# Side-chain changes in a minibinder against a Burkholderiaceae NUDIX hydrolase

The site on this Burkholderiaceae NUDIX hydrolase posed a problem of mixed chemistry. A helical stretch presented valine, methionine, leucine and tyrosine side chains among acidic and basic ones, beside a strand with nonpolar residues of its own. A binder had to cover this surface without stranding charged groups away from water or a partner.

Target sequence: MKERATVLCQRGDRILLVARPRARWVLPGGKPRRGETLRDAARRELTEETGIVCRAVRPLFQFAGGNKQHHVFVADIEASAIARPAQEIARCAWFDRQAIASIDCSRPTPFIVRRALKVLDDERYVMAYMEAMLLQAAA

Starting binder, 89 residues: MDEFREEFFKELRPFFKEAEELEKQIPGFSDKLSPFKDELKDFVEEYKEFLESDDEEDEDEELLRMMAKLAKVMDRIKAKVKEIKEEHQ

Backbone model:
């Protein structure tokens, strides 16, 4: 099974997808180079395909889909980040999370996005509550 | 390892959703949890630093340590919340 670094970028409630000419939408990503970690491949592929330079990437989970093992990462990006298609990518677009089910995506992409967003929503909810409790106690 | 973290936060979310509702119903609810404030602060700061780190070495061991520590604090918080709910009746 081929390894792929697969990157989720969020800007508000929107998710970044990319597409090769006349191809279905997928998450940014690609195969690691020889000697490259999956984390380094995630950073590199995001920048090569979209021009976005993230502050950090971190792993979320692995997902087996098609002939690939997806190593799914979330990228920490500037709120002002602009995606511009580059290299073999013809299109970049930000899609509302509710629209993903209706977008012509590769077969694994909607499942990866749904799981990634659930993972992040759960984590963010818990972290936000703990942070809010700390602020209230300080007041 | 990543799947462990995913499941851990998934299991914690319903408890914190309940806590959010109790905060609306019980005067001073969050204040009654003040004894746990420092331990939660330590976790939040440590976890944020962990998420920003580029050091992949020992990441799994460090994550497990942080999650285990939080789990112990959460057991104590859940016991306290049960006590608060019984006193509010």
């Amino acid at each position: 099974m081929k390894e792929r670094a697969t990157v989720l970028c969020q800007r508000g409630d929107r998710i970044l997808l990319v597409a090769r000419p006349r191809a279905r939408w997928v998450l940014p990503g690609g195969k690691p180079r020889r000697g490259e970690t999956l984390r380094d491949a995630a950073r590199r592929e995001l920048t090569e395909e979209t021009g976005i330079v993230c502050r950090a990437v971190r792993p979320l989970f692995q997902f087996a889909g098609g002939n690939k093992q997806h190593h799914v990462f979330v990228a920490d990006i500037e709120a002002s980040a602009i995606a511009r298609p580059a290299q073999e990518i013809a299109r970049c677009a930000w899609f509302d999370r509710q629209a993903i089910a209706s977008i012509d995506c590769s077969r694994p992409t909607p499942f990866i996005v749904r799981r990634a967003l659930k993972v992040l929503d759960d984590e963010r909810y818990v972290m936000a509550y703990m942070e809010a409790m700390l602020l209230q106690a300080a007041a | 390892m990543d799947e462990f973290r995913e499941e851990f936060f998934k299991e914690l979310r319903p408890f914190f959703k309940e806590a959010e509702e109790l905060e609306k119903q019980i005067p001073g609810f969050s204040d009654k949890l003040s004894p746990f404030k420092d331990e939660l602060k330590d976790f939040v700061e440590e976890y944020k630093e962990f998420l920003e780190s580029d050091d992949e070495e020992d990441e799994d061991e460090e994550l497990l340590r942080m999650m285990a520590k939080l789990a112990k604090v959460m057991d104590r918080i859940k016991a306290k919340v049960k006590e608060i709910k019984e006193e509010h009746q």

Nothing was tested in an assay, and all structures and effects on binding were a model's predictions. Each mutant was made from, and compared with, the best design up to that point, called the template. All changes were in the binder.

## F9→H

F9, in the binder's first helix, lay against target D122, E123 and V126. With histidine there, computed binding went down sharply, and the change was dropped. The mutant could not be placed reliably on the target. Histidine kept a ring but made it polar, which probably suited V126 poorly.

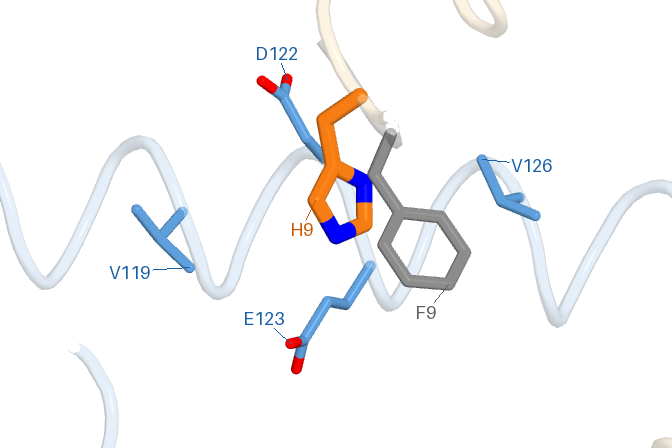
F9→H, with the old side chain in gray, the new one in orange, and target V119, D122, E123 and V126 in blue. In every panel, a dashed line is a polar contact in that particular model; some don't hold up in repeat predictions, and the text doesn't count them.

## A19→D

A19, farther along helix 1, rested against target Y129. Predicted affinity was far lower with aspartate, so alanine stayed. No dependable complex emerged, but pressing a carboxylate against the tyrosine would plausibly strip it of water without supplying a countercharge.

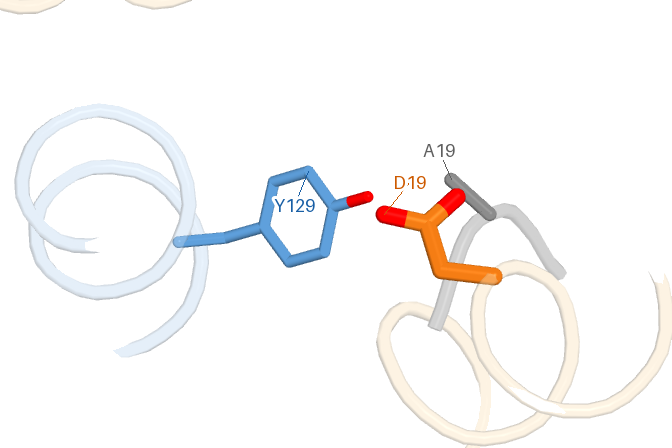
A19→D near target Y129, with the mutant superimposed on the template's pose.

## F9→R

Arginine replaced the phenylalanine that touched target D122, E123 and V126. The mutant was expected to be a much weaker binder and was set aside. Its position on the target was uncertain. Although the two acids offered possible partners, any attraction apparently failed to repay the loss of a hydrophobic side chain.

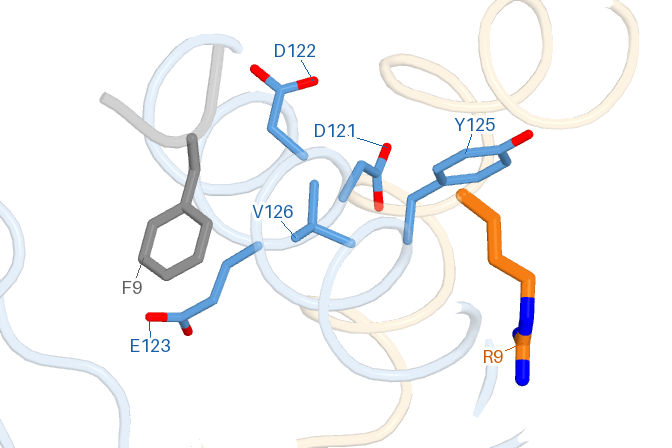
F9→R overlaid on the template's pose, with target D121, D122, E123, Y125 and V126.

## Y47→L

Y47, in helix 2, contacted target E123 and M127 and hydrogen-bonded to the glutamate. Leucine was expected to reduce affinity greatly and was not kept. The model gave no trustworthy bound arrangement. Leucine lacks both the hydroxyl and the reach of tyrosine, and either loss could have been responsible.

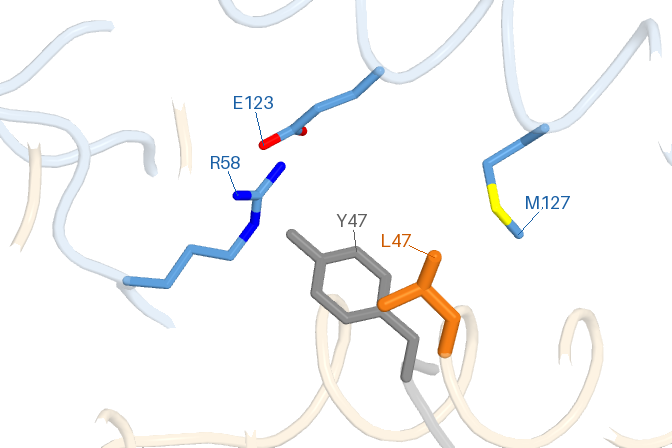
Y47→L beside target R58, E123 and M127.

## E3→I

E3, near the start of helix 1, only grazed target F61, Q62 and R115. Computed binding was essentially unchanged with isoleucine, and the template stood. I3 made no lasting target contact, although binder F9 gained one with target M127. Position 3 seemed too peripheral for added hydrophobicity to count.

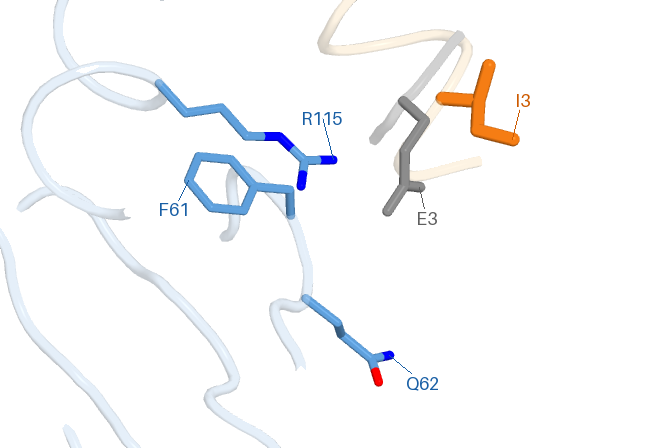
E3→I with target F61, Q62 and R115.

## F16→S + E23→T

In helix 1, F16 sat among target V126, Y129 and M130, while E23 hydrogen-bonded to target Q136. Predicted affinity was much lower for the double mutant, and neither change was retained. No clear binding mode was found. Removing a large ring from a nonpolar cluster was the likelier cause, but the two changes were not tested separately.

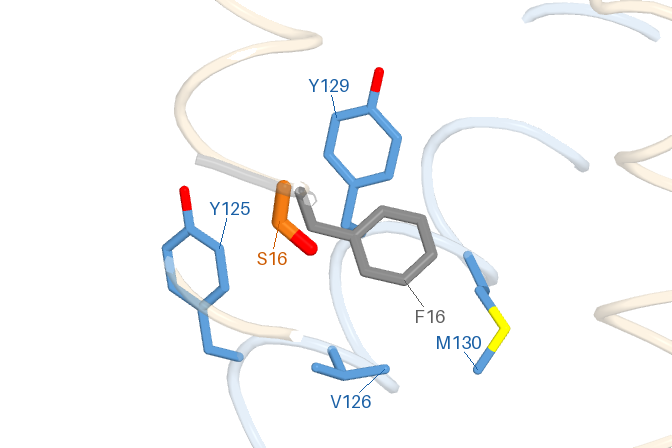
F16→S among target Y125, V126, Y129 and M130, with the mutant laid over the template's pose.

## E6→R

E6, in helix 1, formed a salt bridge with target R115 and touched V119. Computed binding went down when its charge was reversed, so glutamate remained. R6 still reached V119, but the salt bridge was gone, which probably accounted for the decline.

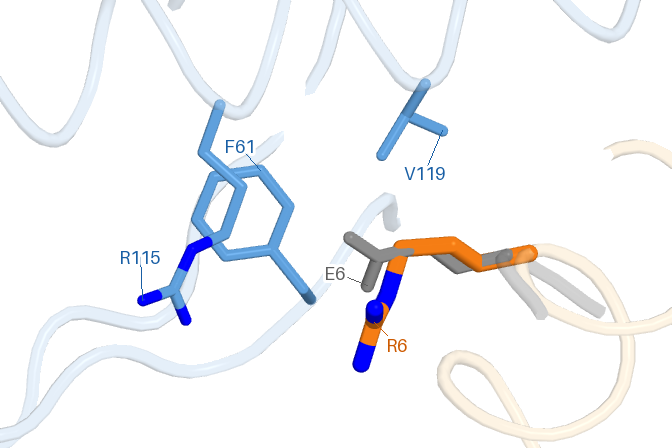
E6→R near target F61, R115 and V119.

## E3→D

This change shortened the acidic side chain that brushed target F61, Q62 and R115. Predicted affinity was about the same, and the template was kept. D3 had no persistent target partner, again suggesting that this position contributed little.

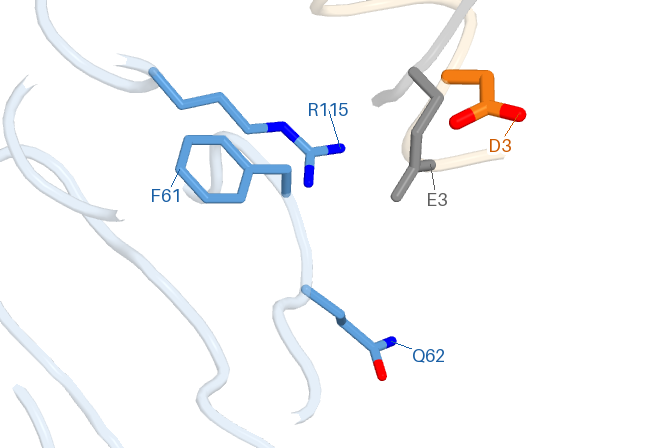
E3→D alongside target F61, Q62 and R115.

## R13→K

R13, in helix 1, lay against target D122 and Y125 and formed a salt bridge with the aspartate. The lysine mutant was expected to bind about as well and did not replace the template. K13 preserved those interactions while sitting near the like charge of target K118. Either cation seemed able to serve D122.

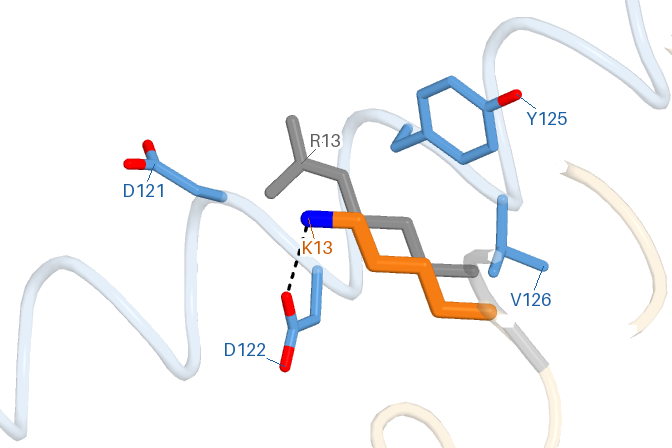
R13→K with target D121, D122, Y125 and V126.

## R5→M + K41→A

R5, in helix 1, made glancing contact with target R58, P59 and E123, and K41, in helix 2, leaned on target L134. Together the changes were expected to reduce affinity severely, and both were discarded. The complex could not be modelled with confidence. Lost packing at L134 or the removal of positive charge might have contributed, but neither change could be singled out.

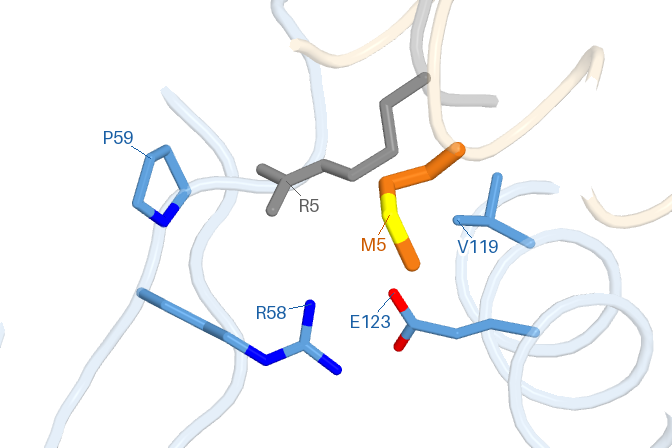
R5→M superimposed on the template's pose, near target R58, P59, V119 and E123.

## F9→N

Asparagine took the place of the ring that met target D122, E123 and V126. Computed binding went down steeply, and phenylalanine stayed. As with histidine and arginine, no reliable placement resulted. Polar replacements of quite different shapes had now behaved alike, pointing to a need for hydrophobic character here.

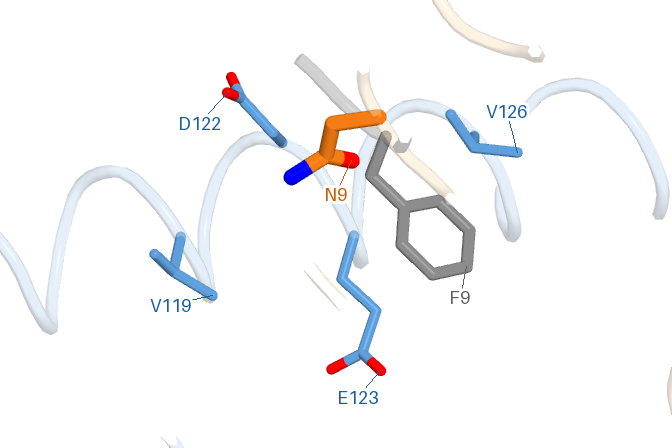
F9→N beside target V119, D122, E123 and V126.

## E20→D + L40→I

E20, in helix 1, hydrogen-bonded to target Y125 and touched Y129, while L40, in helix 2, contacted target M130 and M133. Predicted affinity was higher, and this mutant became the template. D20 kept only the contact with Y129, and I40 only that with M130. Binder V44 also lost touch with target E131. These losses did not explain the improvement, which could not be assigned to either change alone.

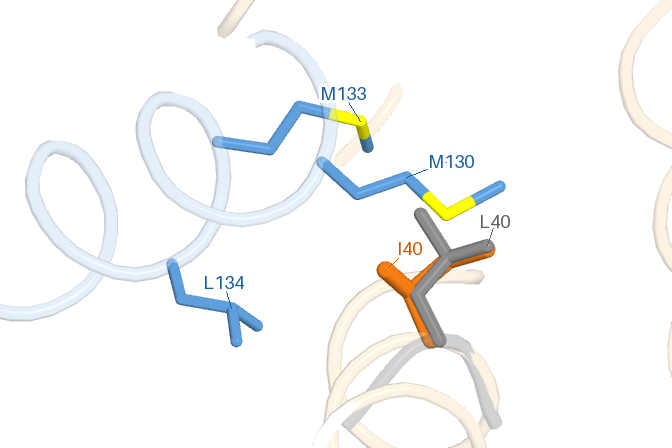
L40→I with target M130, M133 and L134.

## D2→L

In the new template, D2 at the tip of helix 1 lay against P59 and L60 of the target strand. Leucine was expected to enhance affinity and was carried forward. L2 touched both residues and F61 as well. Elsewhere, binder F16, L33 and L70 lost contact with target Y125, M133 and M130, respectively. Covering a nonpolar patch with hydrocarbon instead of a carboxylate probably outweighed those losses.

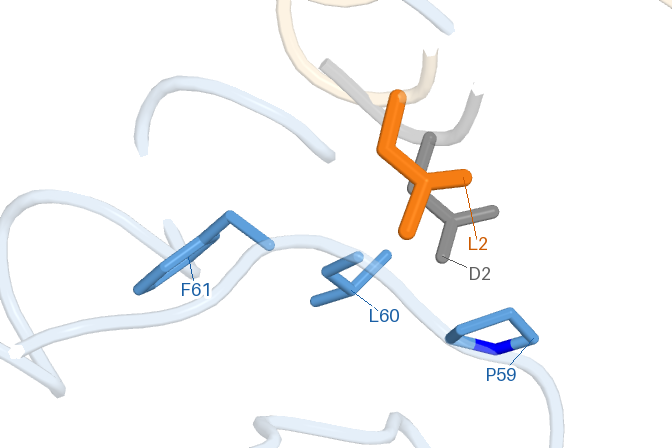
D2→L against target P59, L60 and F61.

## R5→W

R5 now hydrogen-bonded to the backbone of target P59, despite lying close to the positive charge of target R58. The tryptophan mutant was expected to be a far weaker binder and was rejected. W5 contacted target L60, V119 and E123, and binder L70 returned to target M130, but the backbone bond was lost. That loss, or difficulty accommodating the rigid ring, may have cost more than the new packing provided.

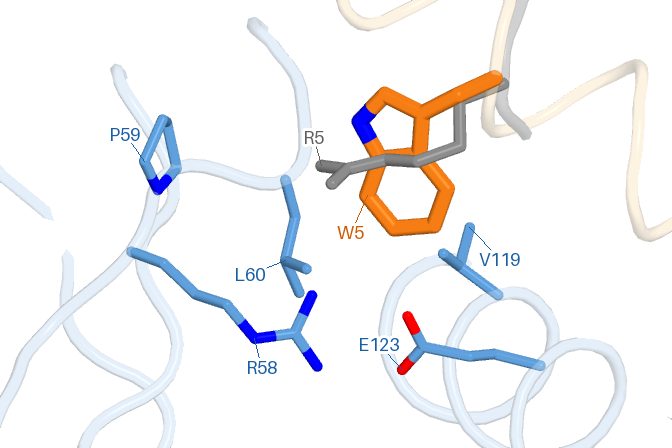
R5→W among target R58, P59, L60, V119 and E123.

## L2→F

L2 covered target P59, L60 and F61. With phenylalanine, predicted affinity was far lower, so leucine was retained. F2 touched the same residues, while binder R5 gained a salt bridge to target E123 and binder L70 met target M130. The contacts did not account for the drop; possibly the larger, flat ring fitted the strand less well than a branched chain.

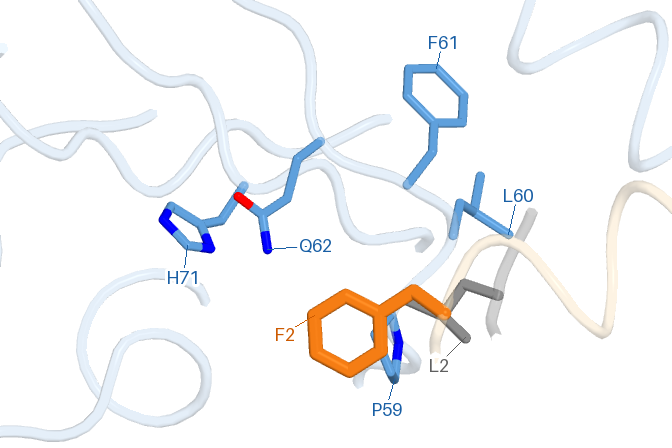
L2→F near target P59, L60, F61, Q62 and H71.

## R13→Q

R13 paired with target D122 and touched Y125, with target K118 close by. Computed binding went down with glutamine, and arginine stayed. Q13 still touched D122 and Y125 but formed no salt bridge, while binder F16 and L70 regained target Y125 and M130, respectively. Since lysine had been tolerated, the positive charge appeared to be what mattered.

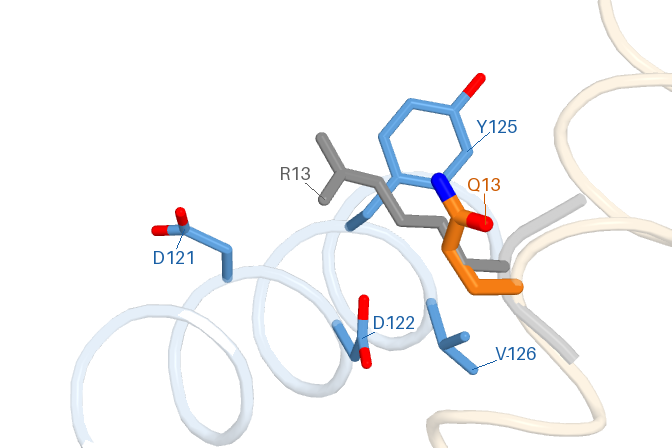
R13→Q beside target D121, D122, Y125 and V126.

## P14→T

P14 lay within helix 1 and had no sustained contact with the target. Computed binding went up with threonine, and the mutant became the template. T14 did not engage the target either, although binder L70 recovered its contact with target M130. That contact had also returned in poorer mutants, so it was an unlikely explanation alone. Proline cannot donate a backbone hydrogen bond, and replacing it may have steadied the helix bearing F9, R13 and F16.

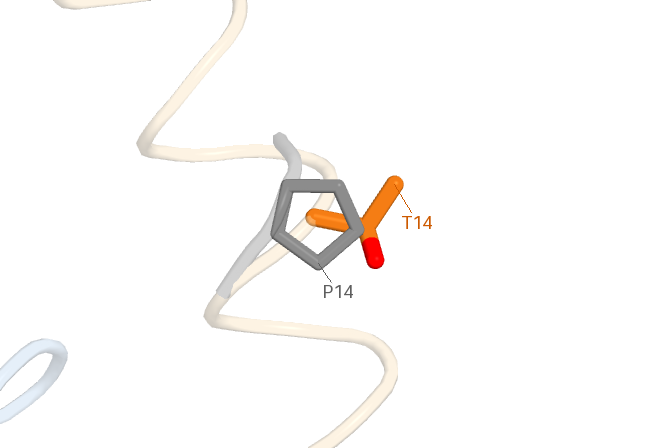
P14→T, with no target residue near enough to be shown.

## F9→L

Leucine replaced the phenylalanine lying against target D122, E123 and V126. Predicted affinity was about level with that of the template, which was kept. L9 held on to E123 and V126 but not D122, and binder E6 added packing against target R115. Set beside the polar replacements, this suggested that position 9 needed a hydrophobic side chain, though not necessarily an aromatic one.

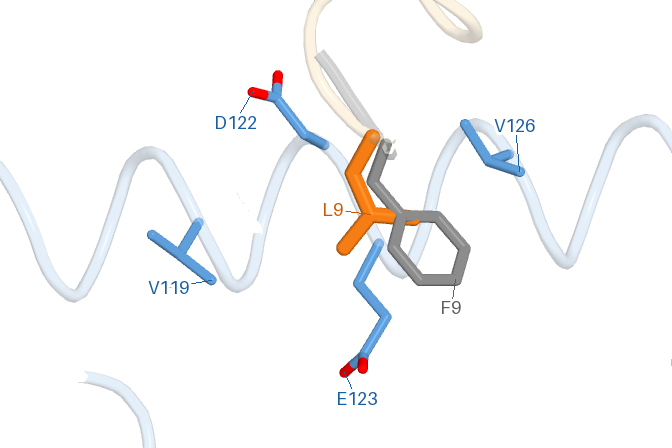
F9→L with target V119, D122, E123 and V126.

## D54→E

D54, in the loop after helix 2, formed a salt bridge with target R43. Glutamate was expected to leave affinity much as it was, and the change was not adopted. E54 made the same bridge, presumably because the loop and the arginine could adjust to the extra length.

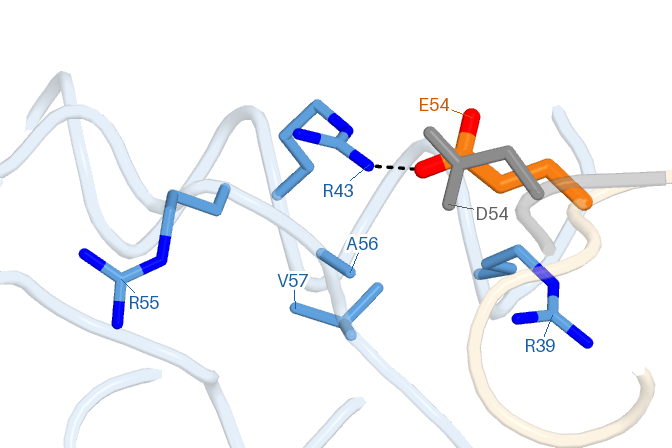
D54→E near target R39, R43, R55, A56 and V57.

## D2→L + P14→T + E20→D + L40→I

The best design combined these four changes and was expected to be a much stronger binder than the starting design. Its interface was predicted with confidence.

Final binder: MLEFREEFFKELRTFFKEADELEKQIPGFSDKLSPFKDEIKDFVEEYKEFLESDDEEDEDEELLRMMAKLAKVMDRIKAKVKEIKEEHQ

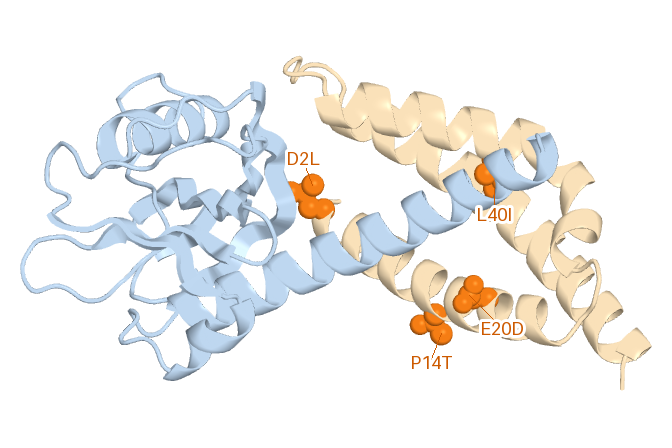
The whole final complex, with the target in pale blue, the binder in pale orange and the side chains that differ from the start as orange spheres.

## What the predictions favored

The predictions favored nonpolar coverage of the target's helical face and neighboring strand. Binder position 9 needed a hydrophobic side chain, phenylalanine or leucine, against target V126. Position 2 did best with leucine over target P59, L60 and F61. Alanine was preferred to aspartate at position 19, facing target Y129, and tyrosine to leucine at position 47, facing target E123 and M127. Binder F16 probably belonged to this core too, although it was changed only as part of a pair.

Around the core, the predictions favored complementary charges: an acid at binder position 6 for target R115, and arginine or lysine at position 13 for target D122. Either acid served at position 54, opposite target R43, and position 3 tolerated both replacements tried. Arginine was best left at position 5, and threonine was preferred to proline at position 14. Binder D20 and I40 were supported only in combination.

The changes to avoid, by these predictions, were polar or charged groups at position 9, an acid at 19, loss of the complementary charge at 6 or 13, and bulky aromatic rings at 2 or 5, even where those rings kept or added contacts.